Recognition of a bacterial acylphosphatase by a minibinder

A phenylalanine lies just after a pair of histidines near the C-terminus of the acylphosphatase from Colwellia psychrerythraea. Its ring, the neighboring strand and a nearby helix form the site addressed here by a minibinder of 71 residues. All structures and binding effects described are computed predictions, not measurements.

Target sequence: MNVSYIAHISGRVQGVYFRASSQQQAIEYSLSGYARNLADGDVEVLLCGDEENIEKMLLWLAHGPEQAKVTEIQHEKVPWQEHHFFSIG

Starting binder sequence: MKVVGKEKRKNYMTFKIEFKDGDLMLLAVPLKDAEKALKALKELEKLRKLVEKKEKGQKIIEEAMERVLRQ

This is the structural model for those sequences.
Amino acid sequence: MNVSYIAHISGRVQGVYFRASSQQQAIEYSLSGYARNLADGDVEVLLCGDEENIEKMLLWLAHGPEQAKVTEIQHEKVPWQEHHFFSIG
Amino acid sequence: MKVVGKEKRKNYMTFKIEFKDGDLMLLAVPLKDAEKALKALKELEKLRKLVEKKEKGQKIIEEAMERVLRQ
């Protein structure tokens, strides 16, 4: 069943390839959505697709790539959003 | 905006898009949609000579891609 989750990731997560690594991992899980840097230094990630794969992706996001240091992750299910790609920028 | 690179993976195509402020956007689409996506990006590139900075330009691209790829 397709669902959407939004995740808010805090820590040393900008300038450490977090968004690019997230895109690569989300693609491997067949998820669409986005990863965006926020003005406060956090990263926001939208994950759309199969709920089981989103759960795996959320576990990955809690650690991120080698250079990141995630100190907090908050996530919640949101109304389904249909997206046909995964973008970063 | 300008499409400055693309990379084919087994199941996805990734496009690298540069804005006038030098910032980048990376868009990953399923391979089945890659040709349609590239065509739409090239049309946007042609029409958007004075493309906005990343903040506004990324939203314009994402909205256009959703319309094109929904079909």
């Amino acid at each position: 069943m397709n669902v959407s989750y939004i995740a808010h990731i805090s820590g040393r997560v900008q300038g450490v390839y977090f968004r690019a690594s997230s895109q690569q991992q989300a693609i491997e899980y067949s998820l669409s959505g986005y990863a965006r840097n926020l003005a406060d230094g956090d990263v926001e990630v939208l994950l759309c697709g199969d709920e089981e794969n989103i759960e795996k992706m959320l576990l990955w996001l809690a650690h991120g790539p080698e250079q990141a240091k995630v100190t907090e992750i908050q996530h919640e299910k949101v109304p389904w959003q249909e997206h046909h790609f995964f973008s970063i920028g | 905006m300008k499409v400055v690179g693309k990379e084919k993976r087994k199941n996805y195509m990734t496009f690298k898009i540069e804005f006038k402020d030098g910032d980048l956007m990376l868009l990953a689409v399923p391979l089945k949609d890659a040709e349609k996506a590239l065509k739409a990006l090239k049309e946007l590139e042609k029409l958007r000579k004075l493309v906005e900075k990343k903040e506004k330009g990324q939203k314009i691209i994402e909205e256009a891609m959703e319309r094109v790829l929904r079909q």

In the starting model, the binder's third strand pairs with the target, L26 and A28 making backbone hydrogen bonds to target I88 and F86 respectively. Binder L27, E62, M65 and E66 gather around target F85, while binder Y12 and A28 rest on target I27. Below, residues belong to the binder unless marked as the target's. Each trial mutates the running best, initially the starting design.

Trial 1 makes Q58E in the second helix, and the short version is likely worse binding. The glutamine only grazes target S87, I88 and G89, and the variant cannot be placed reliably. Glutamate has nearly the same shape, so its negative charge may be unwelcome near the end of the target chain. Q58 stays.

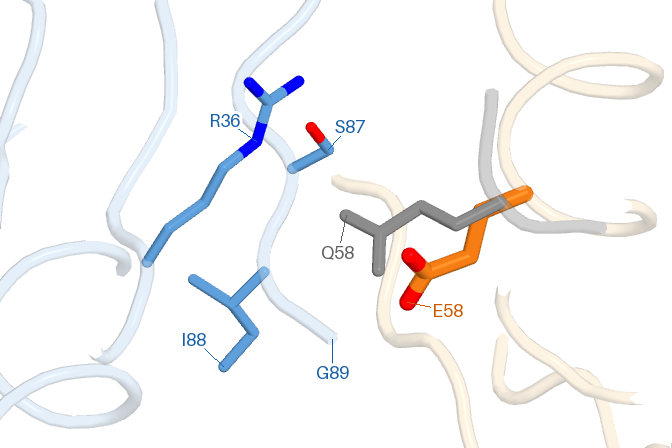
Q58E beside target R36, S87, I88 and G89, with the old side chain gray, the new one orange and target residues blue. Each close-up shows one of several predicted models, with close polar atoms joined by dashes; only those that persist from model to model count as bonds in the text.

Trial 2 pairs Y12M with A28L, and relative to the running best, predicted binding deteriorates sharply. Y12, on the second strand, lies against target I27, and A28 fits against target Q23 and I27 while its backbone bonds to target F86. No dependable arrangement emerges for the variant. Leucine may crowd the paired strands, or the aromatic ring may be missed; the trial cannot separate these effects. Neither mutation is kept.

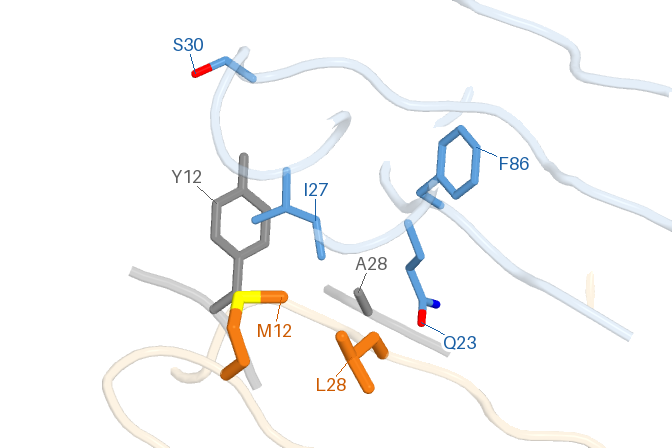
A28L and Y12M with target Q23, I27, S30 and F86.

For the R9D variant of trial 3, computed affinity for the target falls. At this stage R9, on the first strand, has no persistent partner, and the variant's position is uncertain, so contacts do not explain the loss. A short acidic side chain may be a poor neighbor for the nonpolar target I27. The arginine remains.

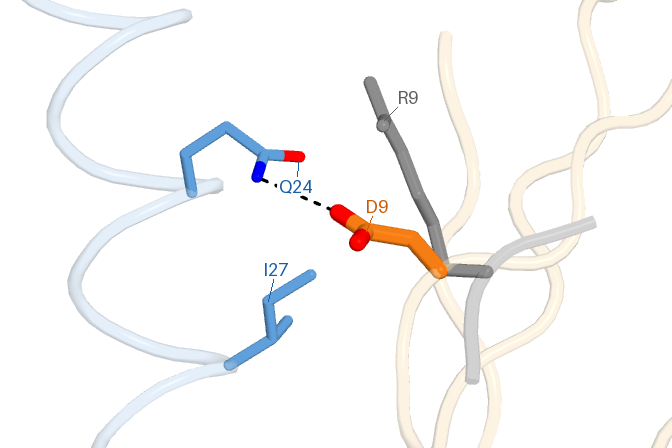
R9D near target Q24 and I27.

In trial 4, the affinity of the variant carrying T14V and M65I is predicted to rise above the running best. On the second strand, T14 has no lasting contact, whereas valine brushes target Q23 and I27. In the second helix, isoleucine takes over methionine's contact with target F85, and nearby L27 now also reaches target S87. Replacing a hydroxyl with a methyl may suit the surface of target I27, and a stiffer side chain may seat the phenyl ring better. Neither mutation can be credited alone, and both are carried forward.

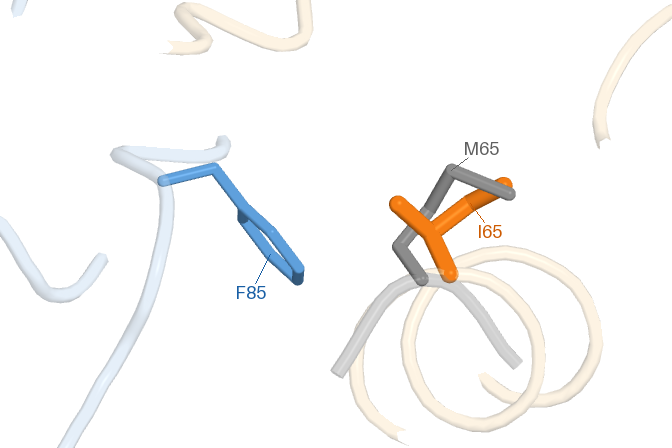
M65I beside target F85.

Against the target, the R48M form of trial 5 is expected to perform far worse than the running best. R48 sits in a loop with no regular target contact, and the variant finds no convincing placement. The interface offers no explanation, though the arginine could matter to the binder's own fold or charge balance. It is retained.

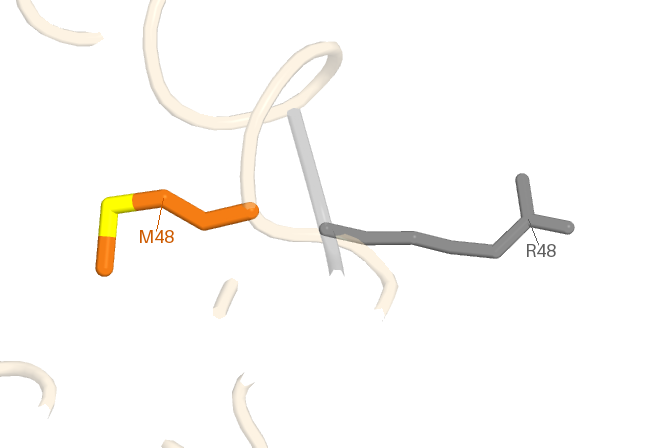
R48M, with the variant laid onto the earlier design's pose and no target residue close enough to draw.

Following D33N in trial 6, the modelled complex is more stable. This mutation removes a negative charge from the first helix, where neither side chain holds a contact with the target. Elsewhere, Y12 gains a hydrogen bond to the backbone of target L31, so the benefit may be indirect. D33N joins the running best.

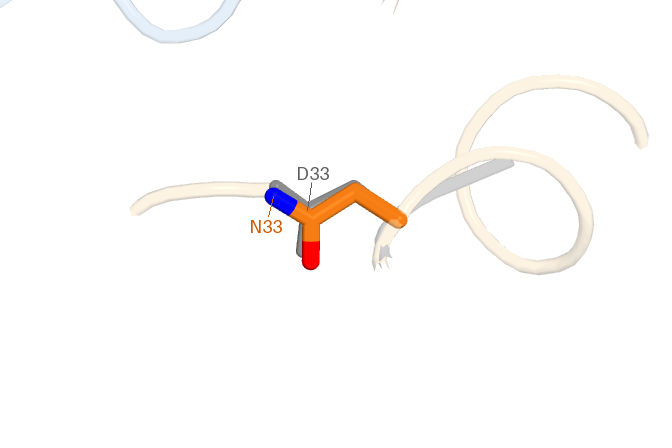
D33N, with no target residue within drawing range.

The short version for K54Q, in trial 7, is likely much weaker binding. K54, in the second helix, leans on target G89 and lies close to the like charge of target R19. Glutamine should relieve that repulsion, yet the variant has no well-defined bound position. Because target G89 ends the chain, one possibility is that attraction between lysine and the terminal carboxylate outweighs the repulsion. K54 stays.

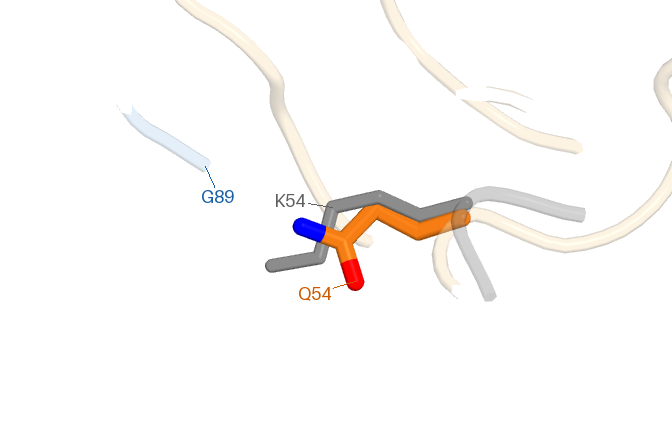
K54Q next to target G89.

Trial 8 combines L26A and L27H on the third strand, and predicted binding deteriorates greatly. L26 lays its side chain against target I88 and makes backbone hydrogen bonds with target Q23 and I88, while L27 touches target F85 and S87. The variant's contacts cannot be read with confidence. Alanine removes nonpolar surface and histidine brings polarity toward a phenyl ring, either of which could loosen the strand. Both are discarded.

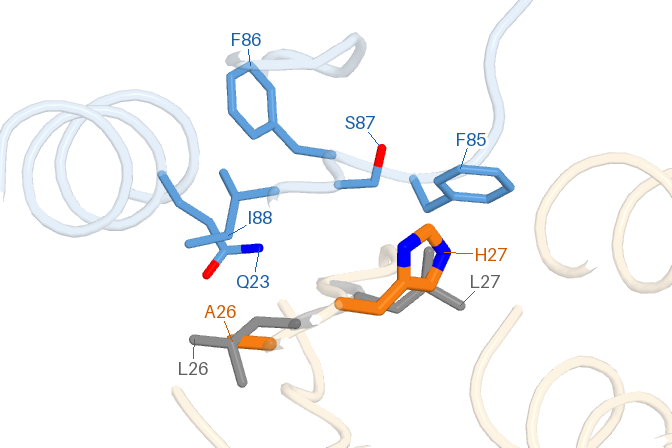
L27H and L26A, laid onto the earlier design's pose, with target Q23, F85, F86, S87 and I88.

For the E66Y variant of trial 9, predicted affinity falls steeply. From the second helix, E66 hydrogen-bonds to target H83 and H84, including the latter's backbone, and presses against target H83 and F85. Tyrosine merely rests on target H84. V29 gains contact with target F85, but R9 and K10 lose the hold they have by now acquired on target I27 and E28 respectively. A compact carboxylate seems to accept hydrogen bonds from this loop in a way that a bulky phenol cannot. E66 is kept.

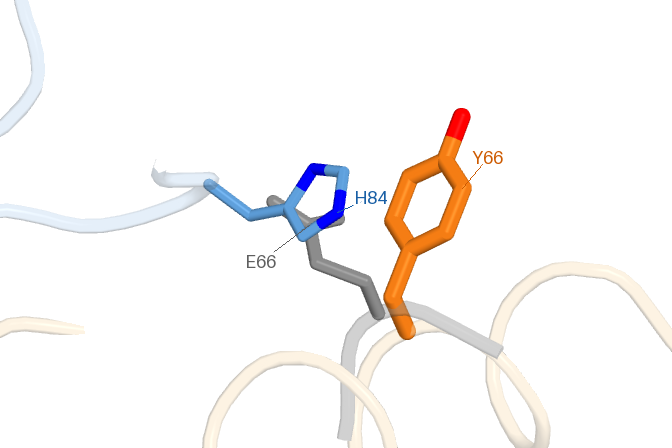
E66Y with target H84, the old binder laid onto the new pose.

With L27S and I65L in trial 10, modelled affinity sinks far below the running best. Both original residues meet target F85, L27 also meets target S87, and the variant settles into no trustworthy arrangement. Small, polar serine would plausibly leave the ring less covered, although the different branching of leucine at position 65 may contribute. Neither goes forward.

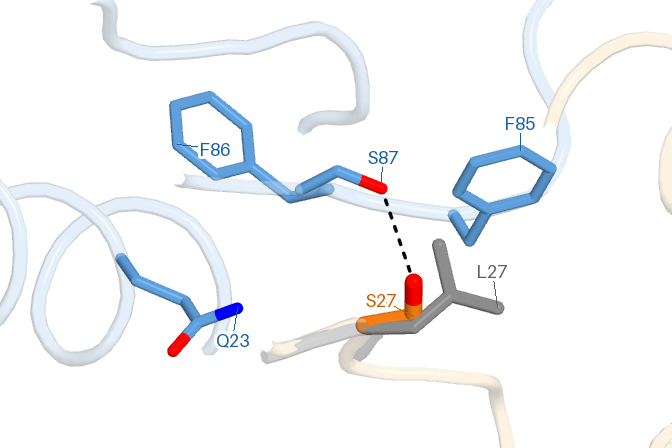
L27S with target Q23, F85, F86 and S87.

The Y12T form of trial 11 is predicted to perform far worse against the target than the running best. Tyrosine spans target I27 and S30 and hydrogen-bonds to the backbone of target L31. Threonine keeps only the contact with target I27, while R9 and K10 lose their packing against target I27 and E28. Since this mutation stands alone, it suggests that a hydroxyl is not enough here without the reach and broad face of the ring. Y12 stays.

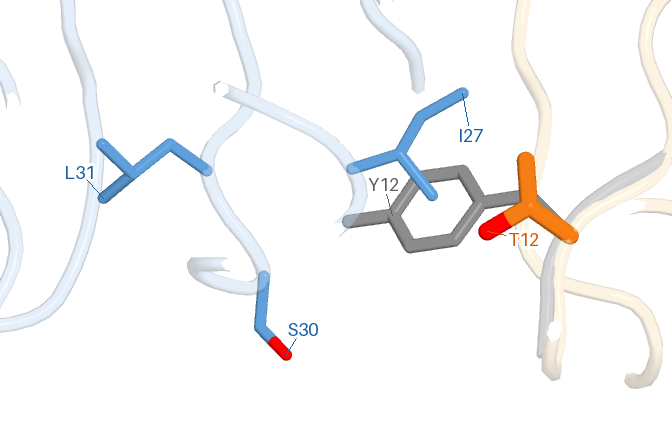
Y12T beside target I27, S30 and L31.

Following L50G in trial 12, the complex is computed to be more stable. Neither leucine nor glycine at this loop position engages the target consistently, so contacts do not account for the gain. Glycine permits backbone angles that other residues disfavor and may ease the turn into the second helix. L50G is carried forward.

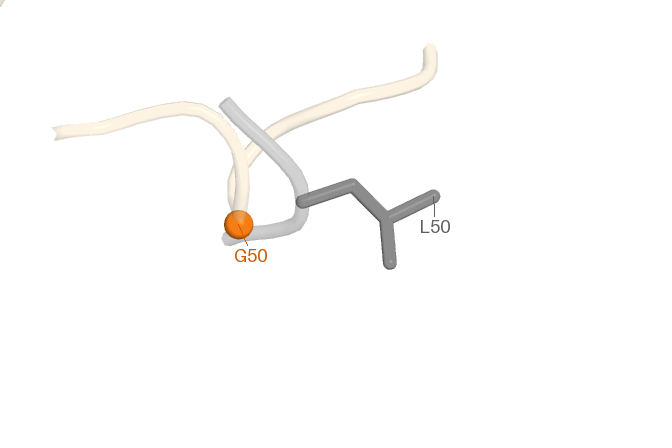
L50G, with no target residue near enough to appear.

For Y12L with I65Y, in trial 13, the short version is likely far worse binding. Leucine retains tyrosine's contact with target I27 but not with target S30. The new tyrosine at position 65 reaches target H84 as well as F85, and the binder shifts. M25 meets target S87, and V29 and A37 meet target F85, while A28 stops packing against target F86 and K54 moves away from target R19. The added contacts apparently do not make up for the altered fit. Losing Y12 could suffice, judging by Y12T, so the part played by I65Y is unclear. Both are dropped.

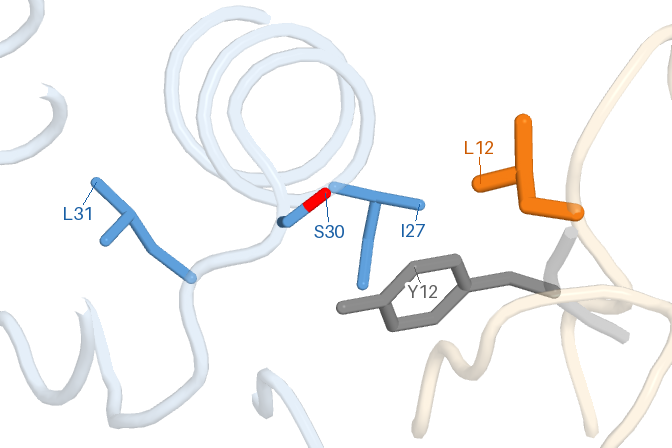
Y12L beside target I27, S30 and L31.

Trial 14 brings together K10G, L26G and L27A, and computed binding deteriorates severely. K10 reaches from a loop to form a salt bridge with target E28 and a hydrogen bond to its backbone; glycine does neither. G26 preserves the backbone pairing with target I88 but gives up the packing there and the bond to target Q23. A27 still touches target F85 but no longer S87. Fresh contacts form at V29, Q58 and E66, yet E66 loses its bond to target H83 and A28 its packing against target F86. Backbone pairing seems insufficient without side chains to support it, though no single mutation can be blamed. None is kept.

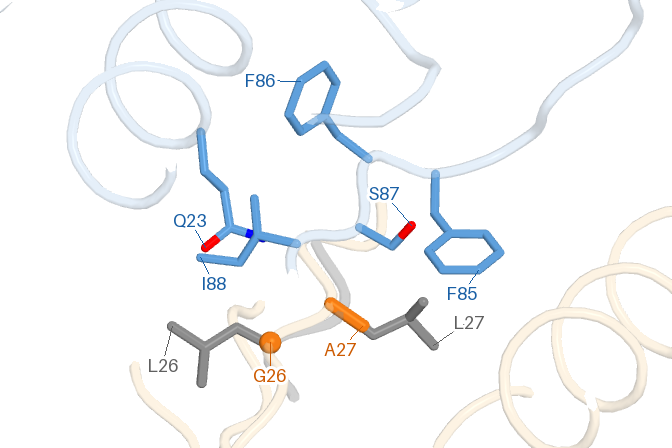
L26G and L27A with target Q23, F85, F86, S87 and I88.

For the variant with R9F, L27M and E62L in trial 15, expected affinity falls relative to the running best. Phenylalanine lies against target Q24 and I27, as the arginine now does. M27 and L62 both stay on target F85 but let go of target S87, to which E62 offers a hydrogen bond. K10 and A28 also lose packing against target E28 and F86 respectively. Leaving the serine without these partners is a plausible cost, but the mutations are not tested separately. All are set aside.

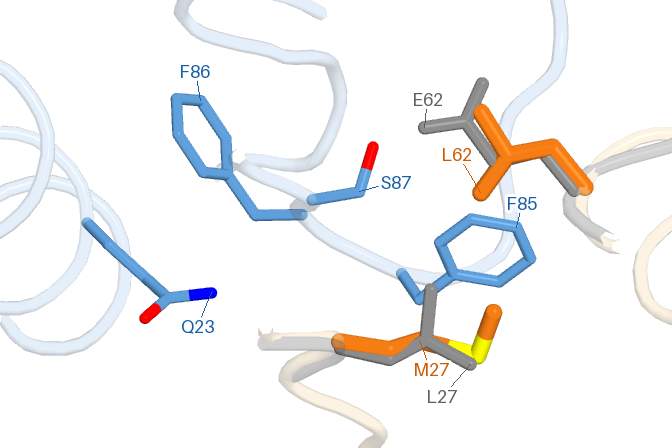
L27M and E62L with target Q23, F85, F86 and S87.

In trial 16, the K53T variant's predicted affinity stays about level with the running best. Neither lysine nor threonine at this loop position has a stable partner on the target, which fits the lack of effect. Set beside K54Q, the result suggests that where a lysine sits matters more than the binder's net charge. The running best is unchanged.

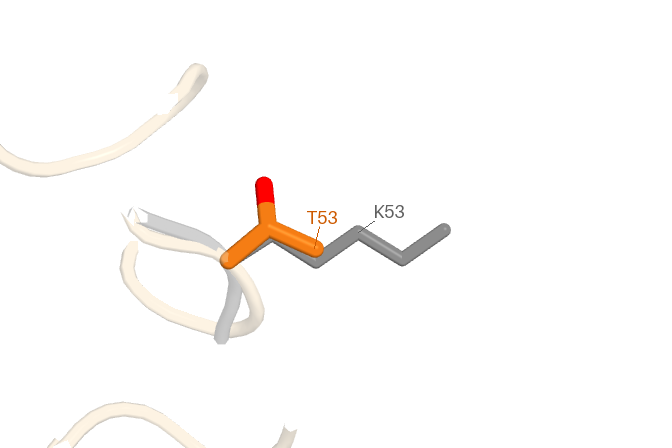
K53T, with no target residue close enough to show.

Against the target, the form carrying L27Y and A28I in trial 17 is modelled to perform far worse than the running best. L27 fits against target F85 and S87, and A28 nestles among target Q23, I27 and F86. With both enlarged, no reliable complex is obtained. As with A28L, extra bulk may hold the paired backbones apart, but the alanine is again not the only residue changed. Both mutations are rejected.

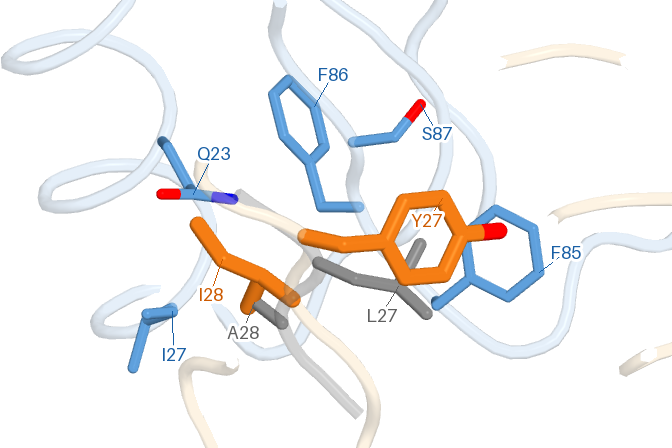
A28I and L27Y, laid onto the earlier design's pose, with target Q23, I27, F85, F86 and S87.

Following R9V, K53T and R67E in trial 18, the predicted complex is more stable. Valine keeps arginine's contact with target I27 and gives up that with target Q24. Position 53 in the loop and position 67 in the second helix make no sustained contact before or after. A compact nonpolar group may suit target I27, and R67E may act through charge or helix stability. K53T alone makes little difference, which points toward the other mutations without deciding between them. All three are kept.

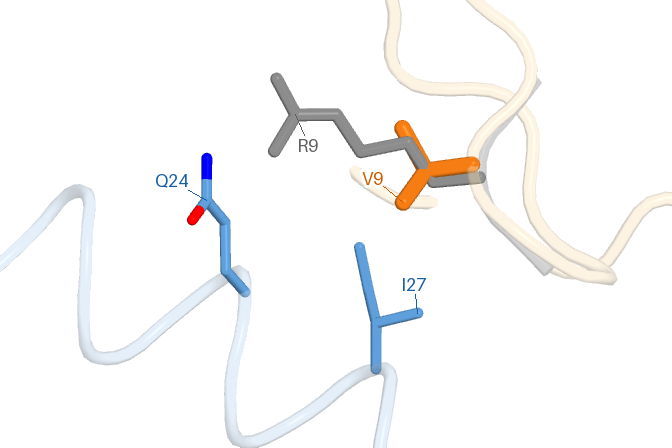
R9V near target Q24 and I27.

The best design overall is that of trial 18, which carries R9V, T14V, D33N, L50G, K53T, M65I and R67E. It is predicted to bind far better than the starting design, and its interface is modelled with confidence.

Final binder sequence: MKVVGKEKVKNYMVFKIEFKDGDLMLLAVPLKNAEKALKALKELEKLRKGVETKEKGQKIIEEAIEEVLRQ

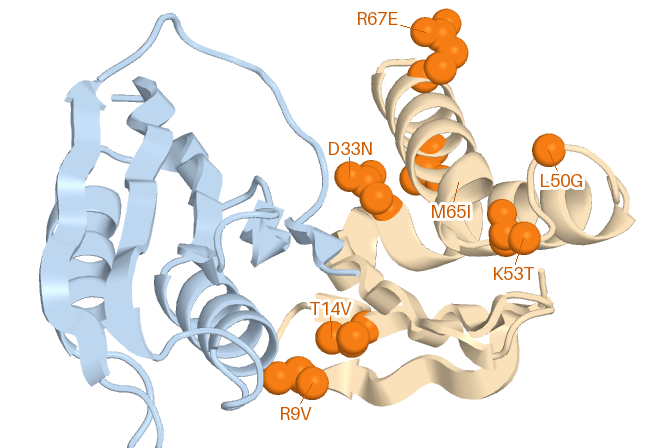
The whole final complex, with the target pale blue, the binder pale orange and side chains that differ from the start as orange spheres.

The predictions favor a binder whose strand pairs with target F86 and I88, with leucines at positions 26 and 27 and a small alanine at 28, although these positions are only ever changed alongside others. Around target F85 they favor the aliphatic L27 and I65, bordered by glutamates: E62 for target R36 and S87, and E66 for target H83 and H84. L69 and R70 add cover for target H84. Along the target helix, the preferred arrangement sets the aromatic Y12 and compact V9 against target I27 and pairs K10 with target E28, while K54 attends the end of the target chain.

The clearest things to avoid, each a large predicted loss on its own, are trading Y12 for threonine, E66 for tyrosine, K54 for glutamine or R48 for methionine. Acids at positions 9 and 58 are also disfavored, as are combinations that strip down or enlarge the side chains of the pairing strand. Away from the interface, the predictions favor asparagine at 33 and glycine at 50, so residues that do not touch the target deserve attention too.